Substitutions in a minibinder against lysine N-acyltransferase MbtK

Target, lysine N-acyltransferase MbtK from Streptomycetaceae: MLDRVAHWGPTATPEGLFQLVPVRLDQDAALIGRWMNDPAVAAFWELAGPQSVTEDHLRTQLTGDGRSVPCLGLLEGTPMSYWEVYRADLDPLARHCPVRPHDTGLHLLVGDAADRGRGLGTTLIRAVAGLVLTRRTRCTRVLAEPDLRNTPSVAAFRKAGFELAAEIDLPGKRAALMVRERGARELP

Starting minibinder: MTREERIEELKELIAEMEHLIERLRVGKEKFKKDGKLDGYAADLFAIILRNMYAVLEEWREELRELQ

All structures and changes in binding described here are computed predictions, and none has been checked by experiment.

Mutant 1. What does Y40→L do in binder helix 2, where the tyrosine hydrogen-bonds to target D28 and rests against target L31? Result: Predicted affinity is far lower, and the parent sequence, the best design so far, is kept. The mutant has no reliable modelled placement, so contacts cannot explain the drop.

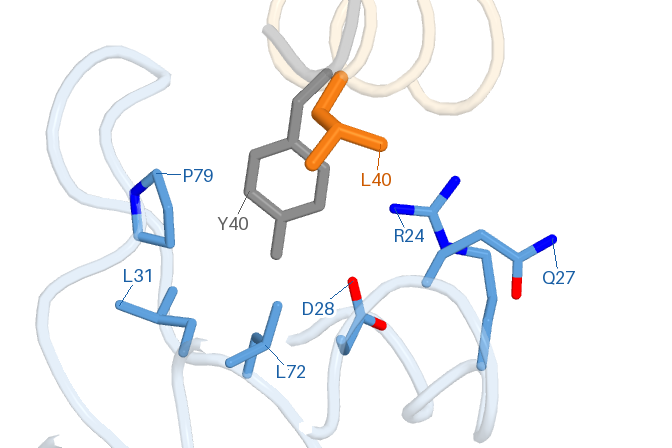
Y40→L laid onto the parent's pose, with the old side chain gray, the new one orange and target residues, including D28 and L31, blue. Throughout, dashed lines are the polar contacts of just the one model drawn; the text follows the consensus of the predictions, so the two can differ.

Mutant 2. In binder helix 1, L20 touches target P10 and L17, and L24 also meets L17; in helix 2, L44 lies against target L74 and P79. How do L20→I, L24→I and L44→Y fare together? Result: The mutant greatly underperforms in silico and is dropped. Its position on the target is uncertain. The altered shapes may fit these nonpolar patches poorly, but no single substitution can be blamed.

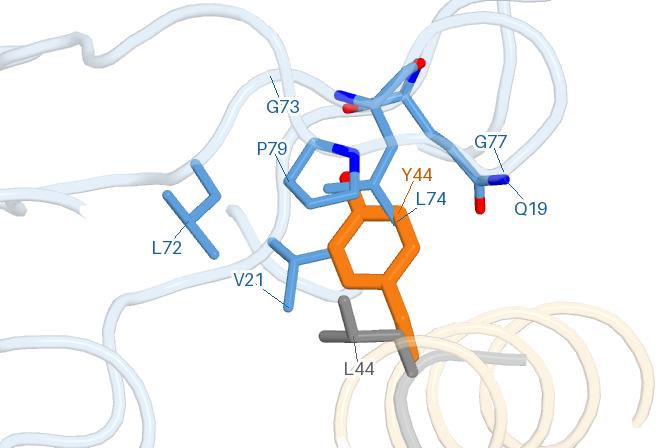
L44→Y laid onto the parent's pose, near target V21, L72, L74 and P79.

Mutant 3. Binder G27 in helix 1 has no stable contact, while V55 in helix 2 leans on target H7. What follows from G27→I with V55→G? Result: Predicted affinity is higher, and both substitutions enter the parent sequence. I27 reaches target L17 and E76, while G55 only grazes H7. Other contacts shift: binder I48 gains target V21, for example, and binder R23 loses its salt bridge to E76. Added nonpolar packing at position 27 plausibly helps, though neither substitution is tested alone.

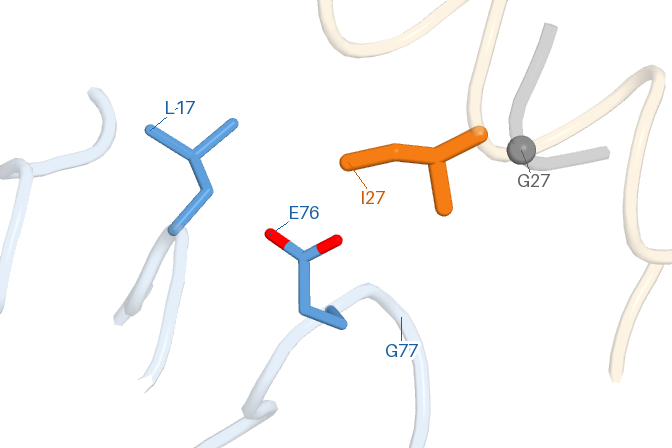
G27→I with target L17, E76 and G77.

Mutant 4. What about D43→A and L44→F in helix 2, where D43 skims target R24 and L44 contacts target L74 and P79? Result: Predicted affinity is about the same, so the parent sequence stands. A43 still skims R24, and F44 adds target V21 and L72 to the leucine's partners. There seems to be room for a ring, but the wider contact brings no net benefit in this pairing.

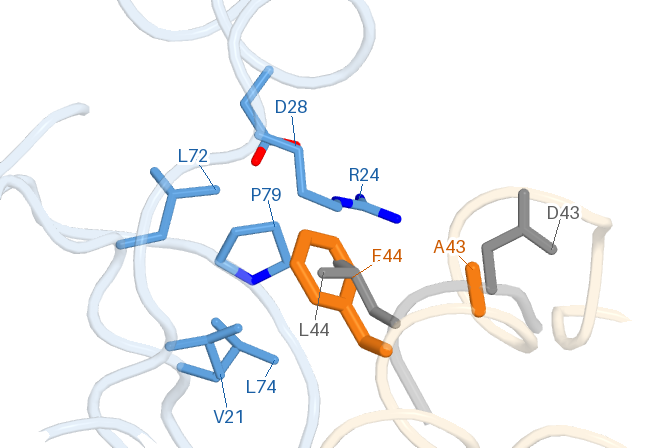
L44→F and D43→A with target V21, R24, L72, L74 and P79.

Mutant 5. Binder I48, midway along helix 2, sits against target Q19, V21 and L74. How does I48→M compare? Result: It outperforms the parent sequence in silico and is carried forward. M48 gives up V21, keeps Q19 and L74, and adds a backbone hydrogen bond with Q19. Earlier contacts return: binder M17 with target P10, binder R23 with target E76, and binder N51 with the backbone of target A6. The flexible, unbranched methionine may let both helices settle more comfortably.

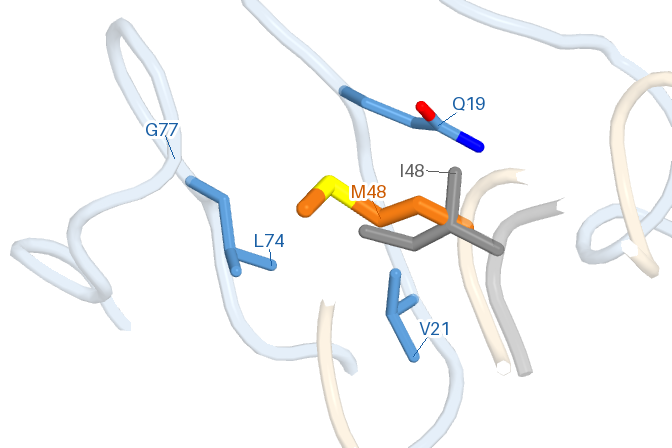
I48→M with target Q19, V21 and L74.

Mutant 6. Binder Y40 hydrogen-bonds to target D28, and G55 hardly reaches target H7. What happens with Y40→T and G55→I? Result: Predicted affinity is much lower, and neither is kept. T40 has no lasting contact, I55 only brushes target R4 and H7, and binder E58 loses its hold on H7. Both new residues branch close to the backbone, which can be unfavorable in a helix, but their effects cannot be separated.

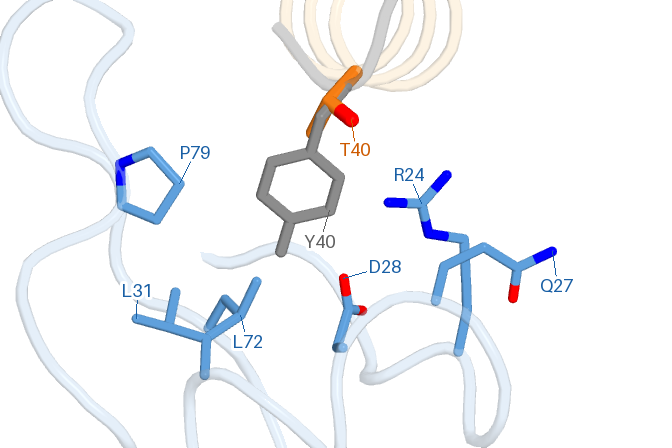
Y40→T with target Q27, D28 and L31.

Mutant 7. Binder R23 in helix 1 touches target L17 and forms a salt bridge with target E76, while Y40 bonds to target D28. What is the effect of R23→Q with Y40→R? Result: The pair underperforms by a wide margin in silico and is set aside. Q23 loses the bridge and scarcely meets L17; R40 lies against target Q27 and pairs with D28. A new salt bridge is no assurance of improvement, and the contacts leave the size of the loss unexplained.

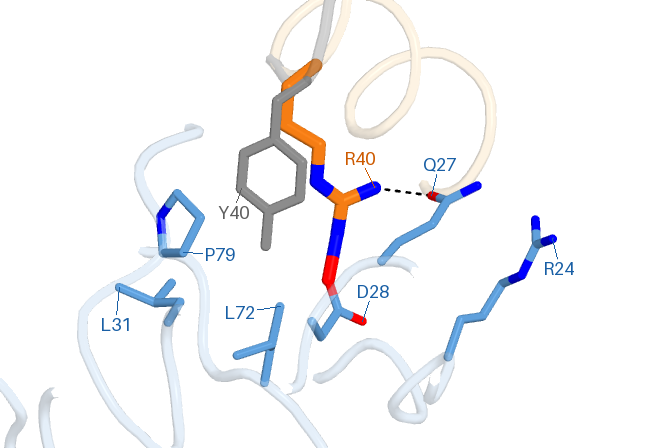
Y40→R with target R24, Q27 and D28.

Mutant 8. How does the binder respond to L44→E and G55→I, given that L44 rests on target L74 and P79 and G55 grazes target H7? Result: Predicted affinity is far lower, leaving the parent sequence unchanged. E44 keeps L74 but brings its negative charge near target D28. I55 contacts H7, while binder M48 loses its hydrogen bond with target Q19. Charge repulsion beside a nonpolar patch is a likely cost, and I55 may contribute too.

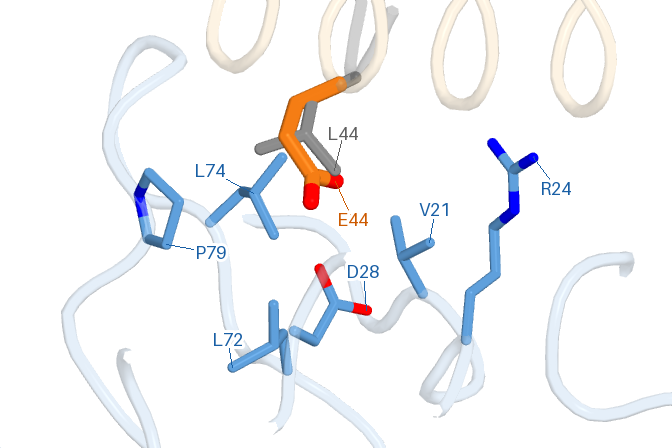
L44→E with target D28, L74 and P79.

Mutant 9. Binder L20 touches target P10 and L17, R23 touches L17 and pairs with target E76, and M52 in helix 2 meets target P10 and Q19. What do L20→Y, R23→Q and M52→S do together? Result: The mutant outperforms in silico, and all three join the parent sequence. Y20 spreads across target P10, T11, A12 and L17, S52 hydrogen-bonds to Q19, and Q23 only brushes L17. Binder I47 and W59 gain target V21 and T134, respectively. Broader coverage of the loop and the new polar bond may together outweigh the lost salt bridge.

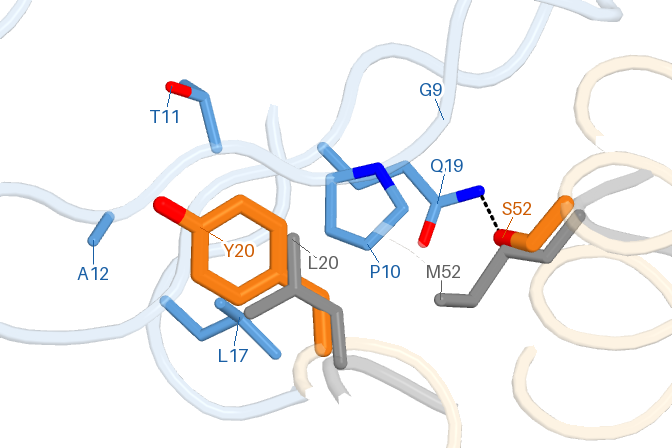
L20→Y and M52→S with target P10, T11, A12, L17 and Q19.

Mutant 10. Binder M17 in helix 1 lies on target G9 and P10. In helix 2, A54 touches target H7, and E58 hydrogen-bonds to H7 and forms a salt bridge with target R4. What comes of M17→Q, A54→K and E58→K? Result: Predicted affinity is much lower, and the mutant is discarded. No dependable bound structure emerges. Lysine at 58 could be repelled by R4, although that is an inference from the parent's structure and the other substitutions may matter.

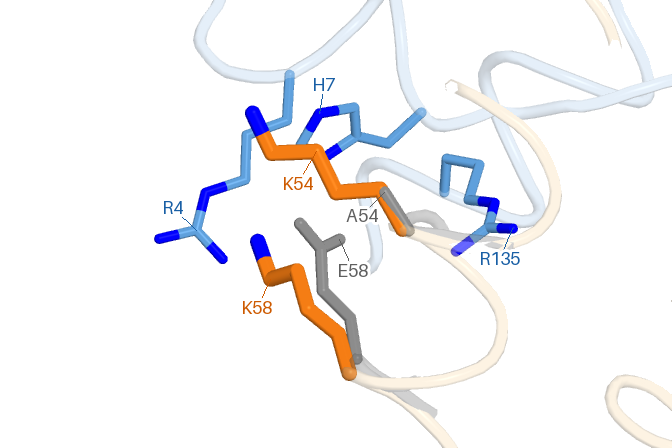
E58→K and A54→K laid onto the parent's pose, near target R4, H7 and R135.

Mutant 11. Binder M17 contacts target G9 and P10, Y20 covers target P10 to A12 and L17, and D43 skims target R24. Where do M17→R, Y20→D and D43→E lead? Result: The mutant roughly ties in silico and is not adopted. R17 hydrogen-bonds to the backbone of target H7, W8 and G9 but approaches the similarly charged target R135. D20 retains only L17, and E43 forms a salt bridge with R24. The polar gains may be offset by repulsion and lost packing.

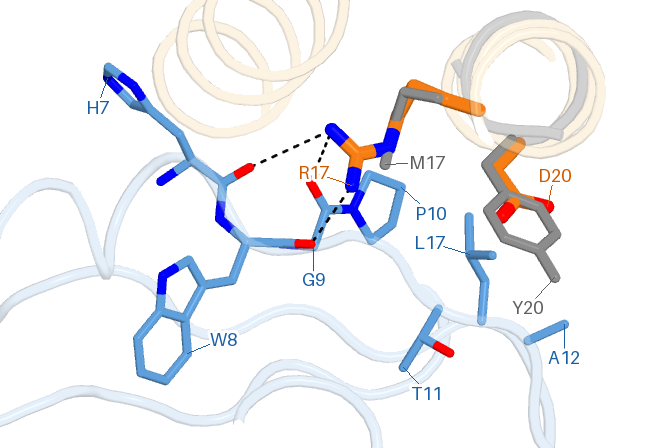
M17→R and Y20→D with target H7, W8, G9, P10 and L17.

Mutant 12. Binder M48 touches target Q19 and L74, with a backbone hydrogen bond to Q19, and A54 meets target H7. What if M48→Q is combined with A54→G? Result: Predicted affinity is essentially unchanged, and the parent sequence stays. Q48 preserves the methionine's contacts and adds a hydrogen bond to Q19, while G54 nearly loses H7. Glutamine appears long enough to stand in for methionine, though opposing effects could be cancelling.

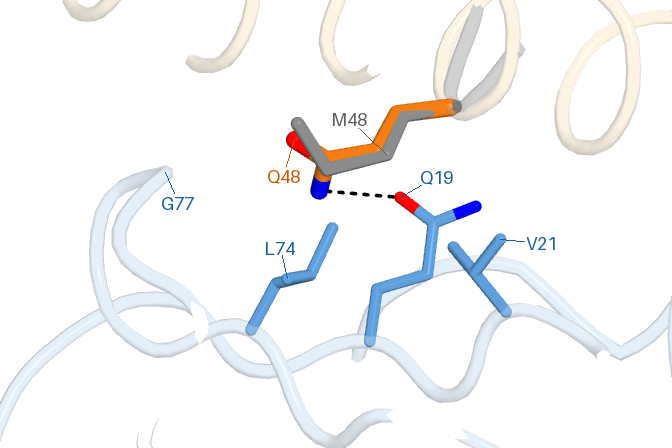
M48→Q with target Q19, V21 and L74.

Mutant 13. What does Y40→A do, removing the side chain that hydrogen-bonds to target D28? Result: The mutant performs about as well in silico, and Y40 is retained. A40 makes no stable contact, while binder L44 picks up target R24. The bond to D28 therefore seems dispensable in this parent sequence. The contacts do not explain why leucine fares so differently in the starting design.

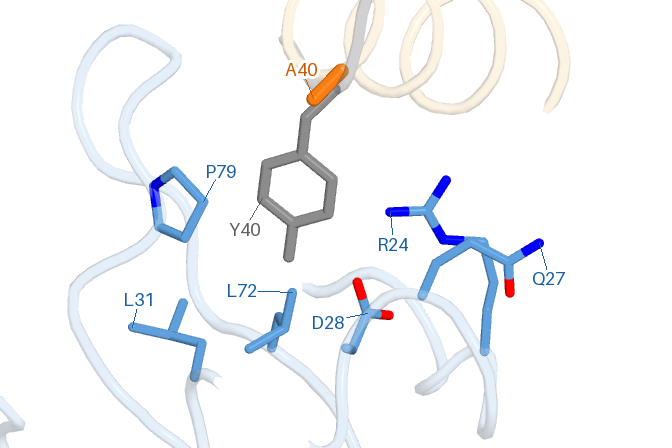
Y40→A with target R24, D28 and L31.

Mutant 14. In binder helix 1, R6 just reaches target T137 and F31 rests on target G77; in helix 2, M48 engages target Q19 and L74. How do R6→Y, F31→G and M48→L fare? Result: Predicted affinity is lower, so none is carried forward. L48 keeps the methionine's contacts, but Y6 and G31 have no steady partners. Binder Y20 loses target T11 and binder I27 loses target L17, despite some gains elsewhere. Glycine in place of the ring may loosen helix 1, though its effect is not isolated.

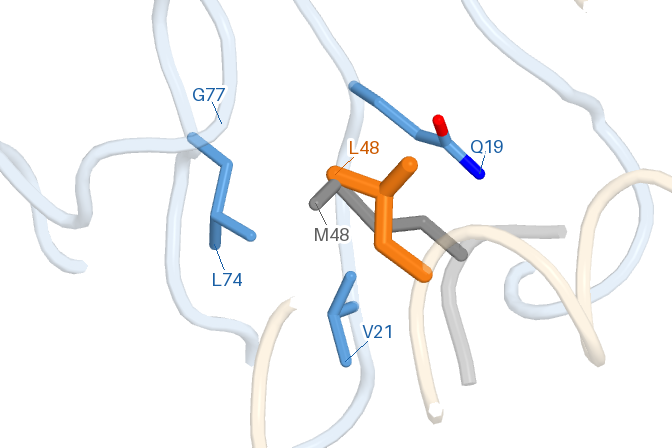
M48→L with target Q19, L74 and G77.

Mutant 15. What happens with M48→N alone, where the methionine lies against target Q19 and L74? Result: It underperforms in silico, and M48 remains. N48 keeps its contact and backbone hydrogen bond with Q19 but no longer reaches L74. Binder I47 also loses target V21, and binder L13 and W59 lose target T134. Since the longer glutamine does reach L74, short length is a likelier problem than polarity alone.

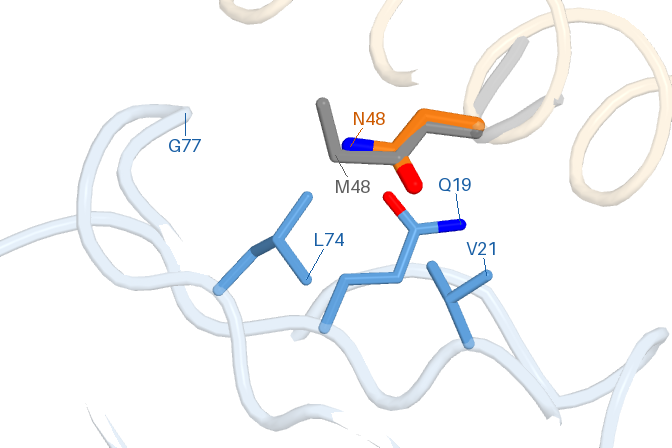
M48→N with target Q19, V21 and L74.

Mutant 16. How does Y40→Q compare, putting an amide in place of the ring whose hydroxyl bonds to target D28? Result: Predicted affinity is little changed, and the parent sequence is kept. Q40 merely brushes target Q27, and binder L44 gains target R24. As with alanine, this parent seems able to do without the D28 bond.

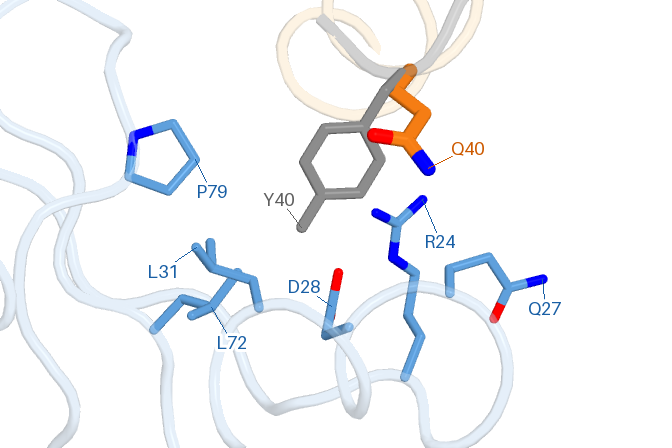
Y40→Q with target R24, Q27 and D28.

The best design overall is mutant 9, which differs from the start by L20→Y, R23→Q, G27→I, I48→M, M52→S and V55→G. Its predicted affinity is far higher than that of the starting design, and its interface is modelled with confidence.

Final sequence: MTREERIEELKELIAEMEHYIEQLRVIKEKFKKDGKLDGYAADLFAIMLRNSYAGLEEWREELRELQ

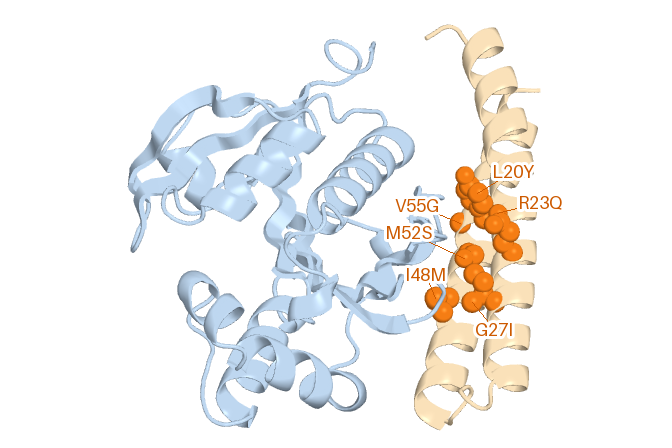
The whole final complex, with the target pale blue, the binder pale orange and side chains that differ from the start as orange spheres.

What does this target want from a binder? On helix 1, the predictions favor nonpolar and aromatic side chains: M17 on target G9 and P10, Y20 across target P10 to A12, L24 and I27 around target L17, and F31 on target G77. The support for Y20 and I27 comes from combined substitutions.

On helix 2, they favor a hydrophobic residue at 44 against target L74 and P79, and a long, flexible one at 48 that spans target Q19 and L74. Methionine at 48 is the only gain traced to a single substitution. Polar contacts complete the modelled interface, with binder N51 bonding to the backbone of target A6, S52 to target Q19, and E58 to target R4 and H7.

The predictions argue against a short side chain such as asparagine at binder position 48. Less certainly, because these come with other changes, they disfavor negative charge at 44, lysines at 54 and 58, isoleucine at 55 and glycine at 31. Position 40 calls for care: alanine and glutamine are tolerated in the final design, whereas leucine alone, and threonine or arginine in combination, give far lower predicted affinity in earlier parent sequences.